Interviewer: How does a small helical binder grip a site that mixes aromatic rings with charges of both signs? The target is a PadR N-terminal domain-containing transcription regulator from Nocardiaceae, and the binder is a 79-residue minibinder.

The target sequence is: MERVTPLAIAVLACLFERPMHPYEMYQLLLERKDDRLLKVRPGSLYHAVDRLAERELIVAVGTEREGNRPERTTYSVTDSGRAALSDTLRTLLAEPTPEYSQFTLALSESHNLPGPEVATLVRTRIALLEKDLDEMRVIDAMAVDRHVPRLFSVGLDYTLALREAELTWLRAFVDDIDSGRLPWLDSILTERQDHR

The starting binder is: SDEFREIVAPIISPEQIERLYDAMRRELSPDDIREAKTNPGAKAFVQELVAEELENRGIDATPEQVLALLDEFLERYGQ

Designer: It has to cover nonpolar surface while giving any buried polar group a partner in place of water. Every structure and outcome we discuss is a computational prediction, and none comes from an assay. Each variant is made from, and compared with, the best design so far, which I call the reference.

Interviewer: Take I33F with E35Y, in the binder's third helix. I33 grazes target Y23, while E35 rests on that ring and forms a salt bridge with target R72. Could these replacements tighten the hold?

Designer: No, the predicted hold is looser, and no reliable bound arrangement emerges. Losing the salt bridge may matter, but the two replacements cannot be separated here.

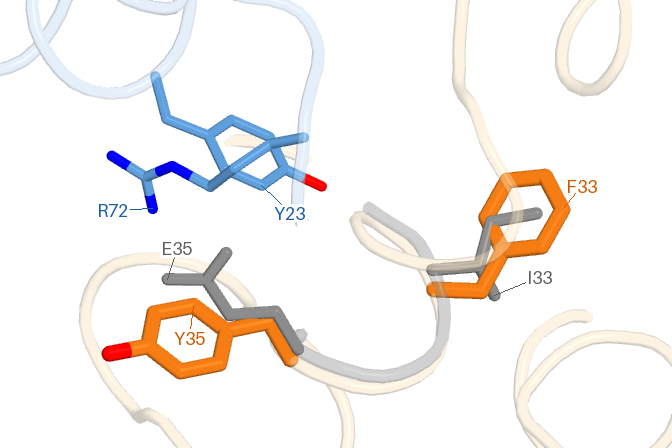
E35Y and I33F are overlaid on the earlier pose near target Y23 and R72, with old side chains gray, new ones orange and target residues blue. The close-ups each come from a single predicted structure, whose polar contacts are dashed; the description keeps to bonds found in a majority of the models.

Interviewer: Is complex formation favoured or disfavoured by E35K alone, at that same contact with target Y23 and R72?

Designer: Disfavoured in the prediction, with the binder's placement uncertain. Lysine puts a positive charge where an acid pairs with arginine, so repulsion is a plausible cause.

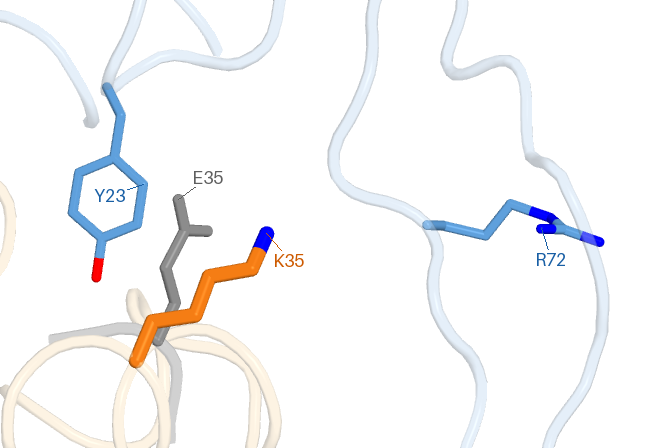
E35K is shown with target Y23 and R72.

Interviewer: Binder E27 lies against target Y46, and binder L28 against target Y23 and Y46. I only have budget for improvements. Does E27K with L28K qualify?

Designer: It doesn't; predicted binding goes down. There is no dependable structure to inspect, though two lysines probably make a poor cover for these rings.

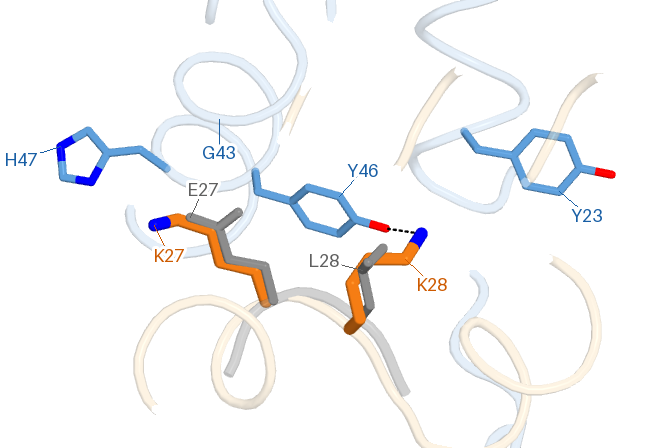
E27K and L28K appear beside target Y23, G43, Y46 and H47.

Interviewer: I'm deciding whether to order L28R with V46A. Binder L28 touches both those tyrosines, and binder V46, in helix four, touches target Y23. Better or worse than the reference?

Designer: Worse; computed binding drops, without a convincing pose. Both replacements reduce nonpolar character near target Y23, and either could be responsible.

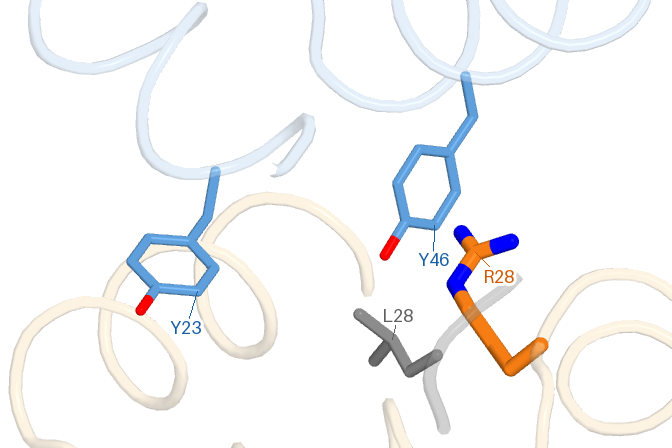
L28R is shown with target Y23 and Y46.

Interviewer: Binder E27, in helix two, leans on target Y46. Could E27F give a tighter hold?

Designer: Yes, a tighter hold is predicted, and this becomes the reference. The phenylalanine reaches target G43, Y46 and H47, probably covering that patch better than a flexible acid can. Elsewhere, binder E48 gains a salt bridge to target R41, while binder D32 loses its hydrogen bond to target Y46.

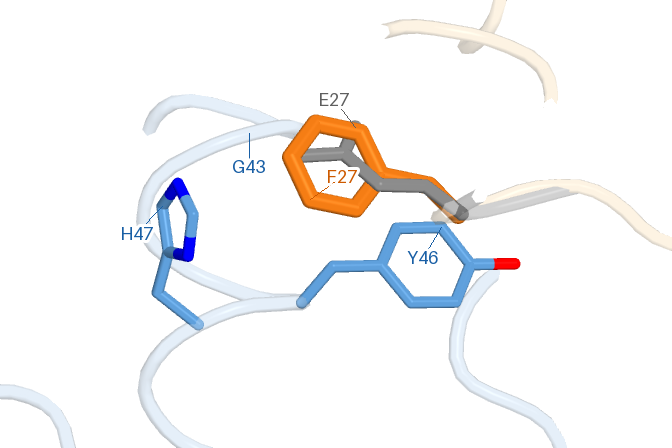
E27F appears with target G43, Y46 and H47.

Interviewer: In helix four, binder E55 forms a salt bridge with target R41. Does E55K favour or disfavour the complex?

Designer: It strongly disfavours the modelled complex, leaving no trustworthy pose. The likely reason is that attraction to the arginine turns into repulsion.

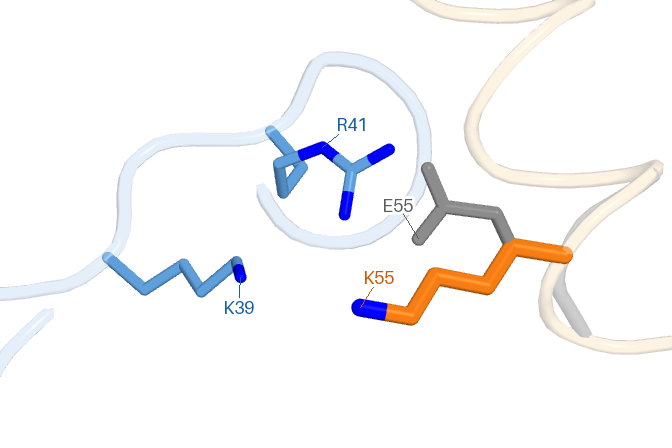
E55K is overlaid on the earlier pose near target K39 and R41.

Interviewer: Binder E35 contacts target Y23 and R72, and binder F45, in helix four, nests among target Y23, Y26, P42 and Y46. Does E35D with F45E earn a place in my budget?

Designer: It doesn't; predicted binding falls sharply, and the placement is unresolved. I suspect the cost of burying a carboxylate among those rings, although shortening the acid at binder position 35 may contribute.

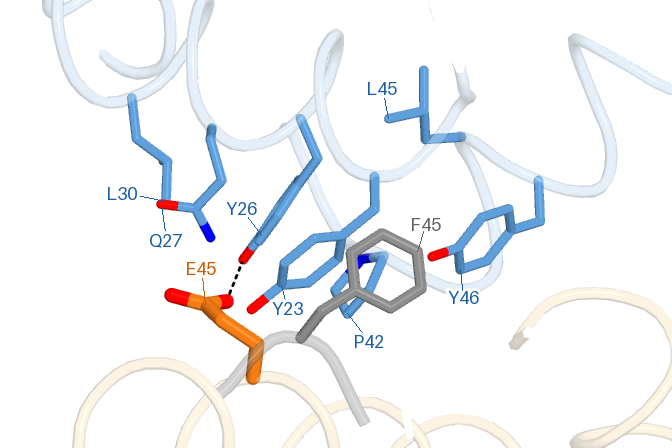
F45E is shown among target residues including Y23, Y26, P42 and Y46.

Interviewer: Binder A42, also in helix four, touches target Y23. If I order A42M, should I expect better or worse binding?

Designer: Better; predicted binding improves, so A42M joins E27F in the reference. Methionine lies against target Y23 and hydrogen bonds to it through the binder backbone. Its longer side chain may cover the ring more fully, even though binder L28 and D32 lose their contacts with that tyrosine.

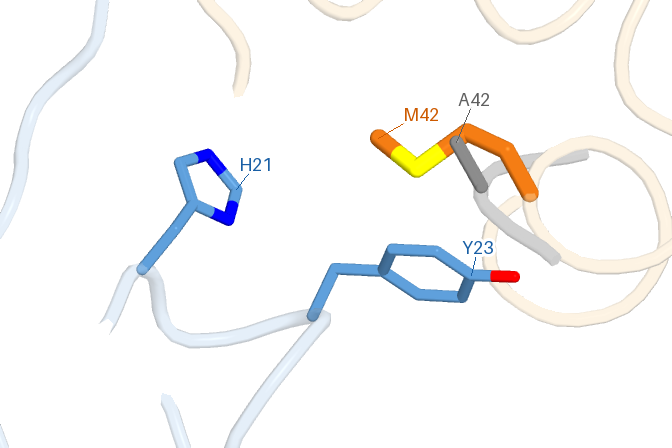
A42M appears beside target H21 and Y23.

Interviewer: Binder R26 has no steady target contact, while F45 sits among the target's tyrosines and P42. Could R26H with F45Q strengthen the grip?

Designer: No, the computed grip is far looser, with no credible pose. Neither replacement is isolated, but both variants that make binder position 45 polar fare badly, suggesting that its nonpolar ring matters.

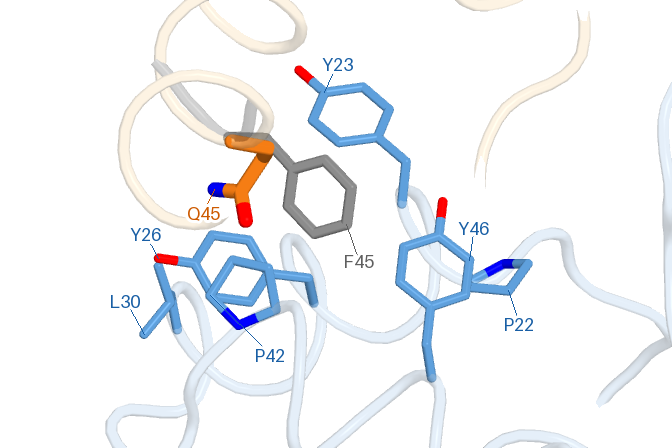
F45Q is overlaid on the earlier pose near target Y23, Y26, P42 and Y46.

Interviewer: Binder L28, in a loop, now touches only target Y46. Is complex formation favoured or disfavoured by L28F?

Designer: Neither; predicted formation is about the same, so the reference keeps leucine. Phenylalanine touches the same tyrosine. Salt bridges appear from binder R26 to target D50 and binder E52 to target R41, so the contacts alone don't explain the flat result.

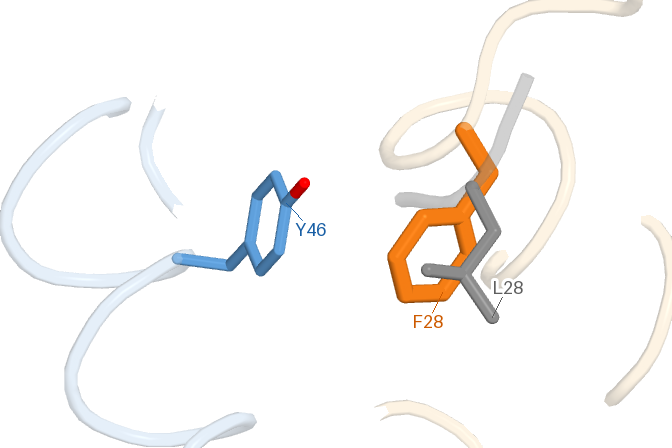
L28F is shown with target Y46.

Interviewer: In the reference, F27 lies against target Y46 and H47, and M42 against target Y23. Does F27W with M42F qualify for my budget?

Designer: It qualifies; predicted binding goes up, and both enter the reference. Tryptophan keeps those contacts and adds packing and a hydrogen bond with target D50. Binder F42 retains the Y23 interactions and reaches target H21. Binder E52 also gains a salt bridge to target R41, while binder L28 leaves target Y46. Broader rings and the indole NH plausibly help, but neither replacement can take sole credit.

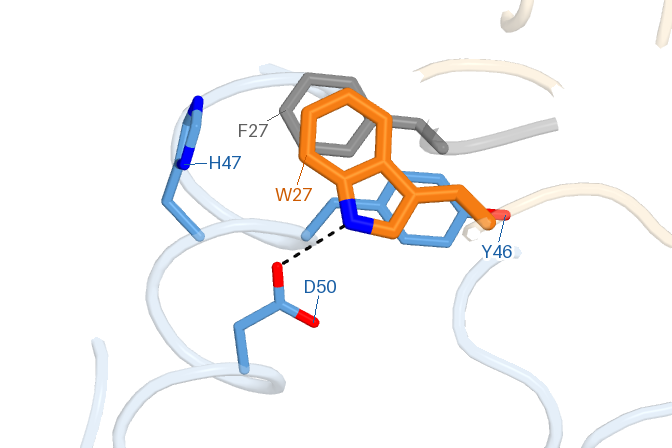
F27W appears with target Y46, H47 and D50.

Interviewer: Binder E53, in helix four, touches and hydrogen bonds to target H47. Would E53Q bind better or worse if I ordered it?

Designer: Neither, it's predicted to be about the same, and E53 stays. Glutamine gives up the histidine and only brushes target G43, and the salt bridge from binder E52 to target R41 disappears. Those interactions appear dispensable here.

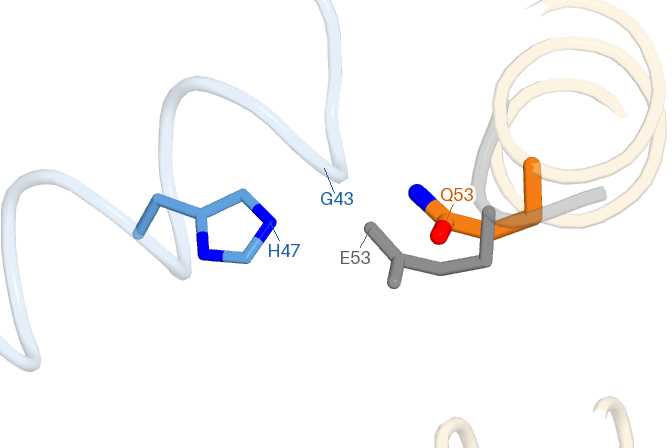
E53Q is shown with target G43 and H47.

Interviewer: Binder D31, in helix three, sits near the like charge of target E71, and binder G41's backbone hydrogen bonds to target Y23. Could D31A with G41N tighten the hold?

Designer: No, the modelled hold stays similar, and neither is kept. Alanine just grazes target R72, and asparagine target Y23, which loses its hydrogen bonds with the backbone at binder positions 41 and 42. Relieved repulsion might offset that loss, or both effects might be small.

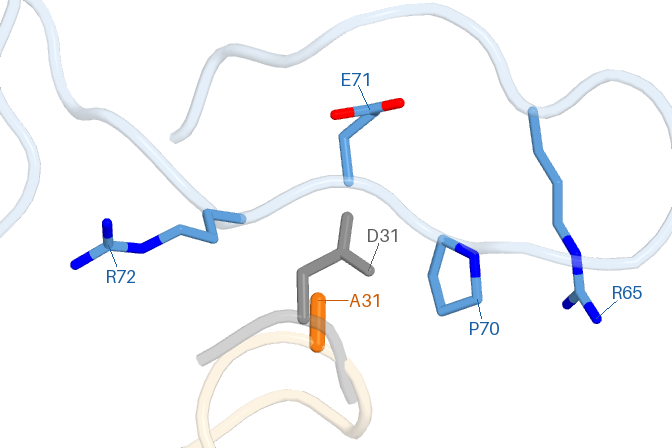
D31A appears near target R65, P70, E71 and R72.

Interviewer: Binder A23 makes no lasting target contact, and D31 still neighbours target E71. Does A23S with D31R favour or disfavour the complex?

Designer: Neither; computed formation is essentially unaffected, and the reference stands. Serine finds no steady partner, while arginine forms a salt bridge with target E64. That pairing may barely repay the cost of shedding water.

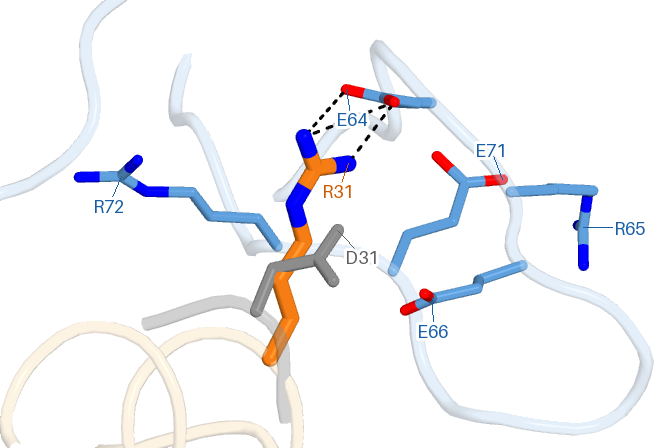
D31R is shown near target E64, R65, E66, E71 and R72.

Interviewer: Binder F42 covers target H21 and Y23. Binder E52 pairs with target R41 and hydrogen bonds to target S44 and the backbone of target G43 and S44. Does F42I with E52Q make my budget?

Designer: It doesn't; predicted binding drops steeply. The binder adopts a different pose, with isoleucine on target Y46 and glutamine hydrogen bonded to target R69. Losing the ring, the charge or both may undo the original alignment.

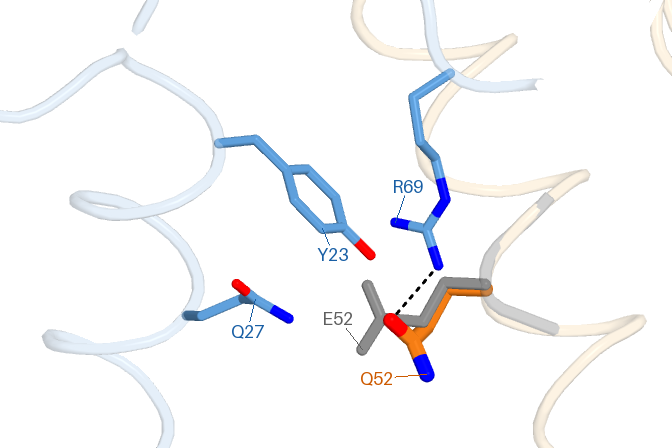
E52Q is shown in an overlay with target Y23, Q27 and R69.

Interviewer: Binder P30, in helix three, has no consistent target contact. I'm considering ordering P30V. Better or worse?

Designer: Neither; expected binding is about the same, so proline stays. Valine only skims target P70, probably too lightly to matter.

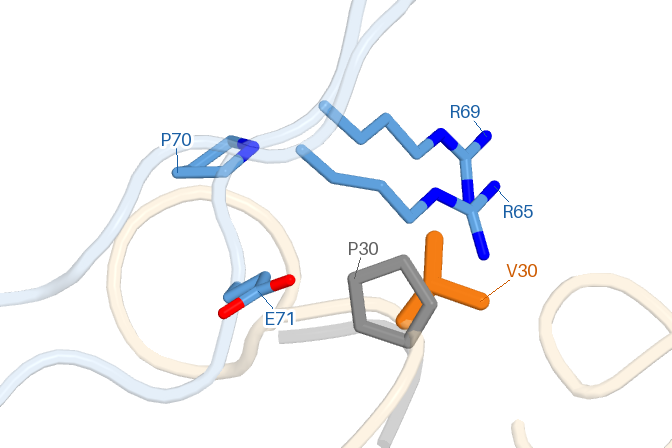
P30V appears near target R65, R69, P70 and E71.

Interviewer: Binder W27 meets target Y46, H47 and D50, while binder E52 engages target R41, G43 and S44. Could W27K with E52M give a tighter hold?

Designer: No, the predicted hold is far looser, and the pose changes. Binder K27 lies against target P42, with a backbone hydrogen bond to target R41, while methionine meets target Y23, Y26 and Q27. Removing a large ring and a polar network together probably costs the binder its orientation.

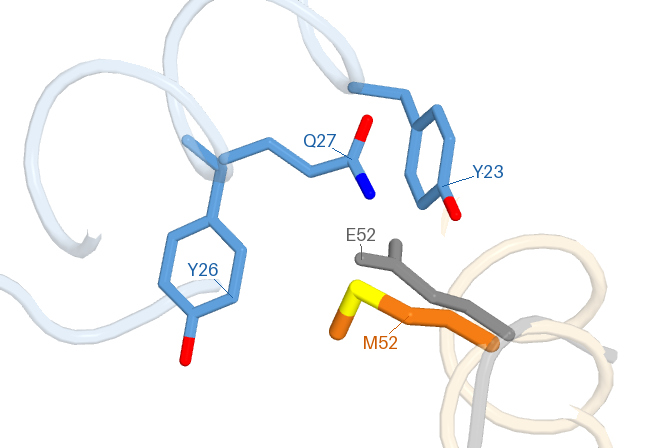
E52M is shown in an overlay with target Y23, Y26 and Q27.

Interviewer: And W27K alone, replacing that ring against target Y46, H47 and D50? Is formation favoured or disfavoured?

Designer: Disfavoured in the prediction, so tryptophan stays. Lysine retains only target Y46, and binder E53 loses target H47, suggesting that a flexible chain cannot stand in for the indole. The drop is smaller than with E52M included, which points to a separate contribution from binder E52.

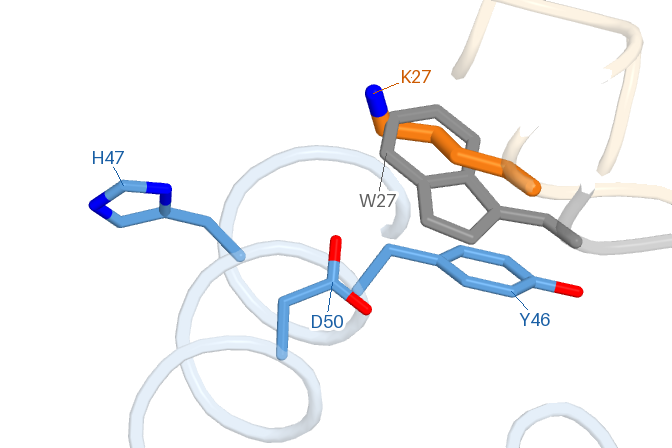
W27K appears with target Y46, H47 and D50.

Interviewer: Which design ranks best overall?

Designer: The one carrying E27W and A42F relative to the start. Its predicted binding is far better than the starting binder's, and its interface is modelled with confidence.

Its sequence is: SDEFREIVAPIISPEQIERLYDAMRRWLSPDDIREAKTNPGFKAFVQELVAEELENRGIDATPEQVLALLDEFLERYGQ

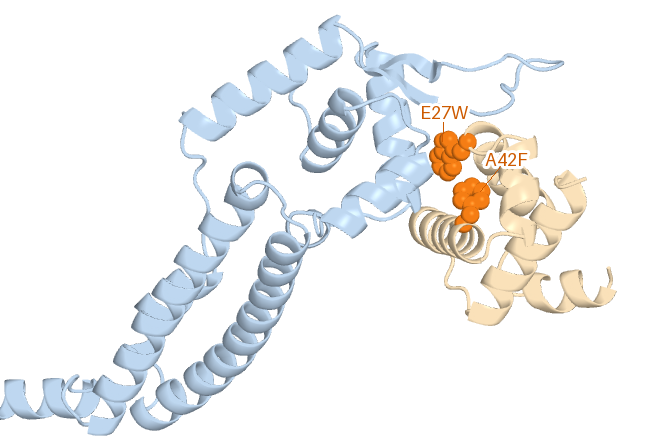
The whole final complex shows the target in pale blue and the binder in pale orange, with the E27W and A42F side chains as orange spheres.

Interviewer: So what does this target want from a binder?

Designer: The predictions favour large nonpolar side chains over its rings, with acids alongside. At binder position 27, they favour an aromatic against target Y46 and H47, with tryptophan also reaching target D50. At binder position 42, methionine outranks alanine against target Y23, and phenylalanine serves in the best design. Binder F45 appears to anchor the middle, among target Y23, Y26, P42 and Y46, though it is never replaced alone.

They also favour keeping binder E48, E52 and E55 around target R41, with E52 accepting hydrogen bonds from target G43 and S44. Replacements at binder positions 30, 31 and 53 make little predicted difference, even when a new salt bridge appears. The predictions argue against lysine at binder positions 27, 35 and 55. Less directly, from paired replacements, they argue against positive charge at binder position 28, polar side chains at 45 and removing the acid at 52.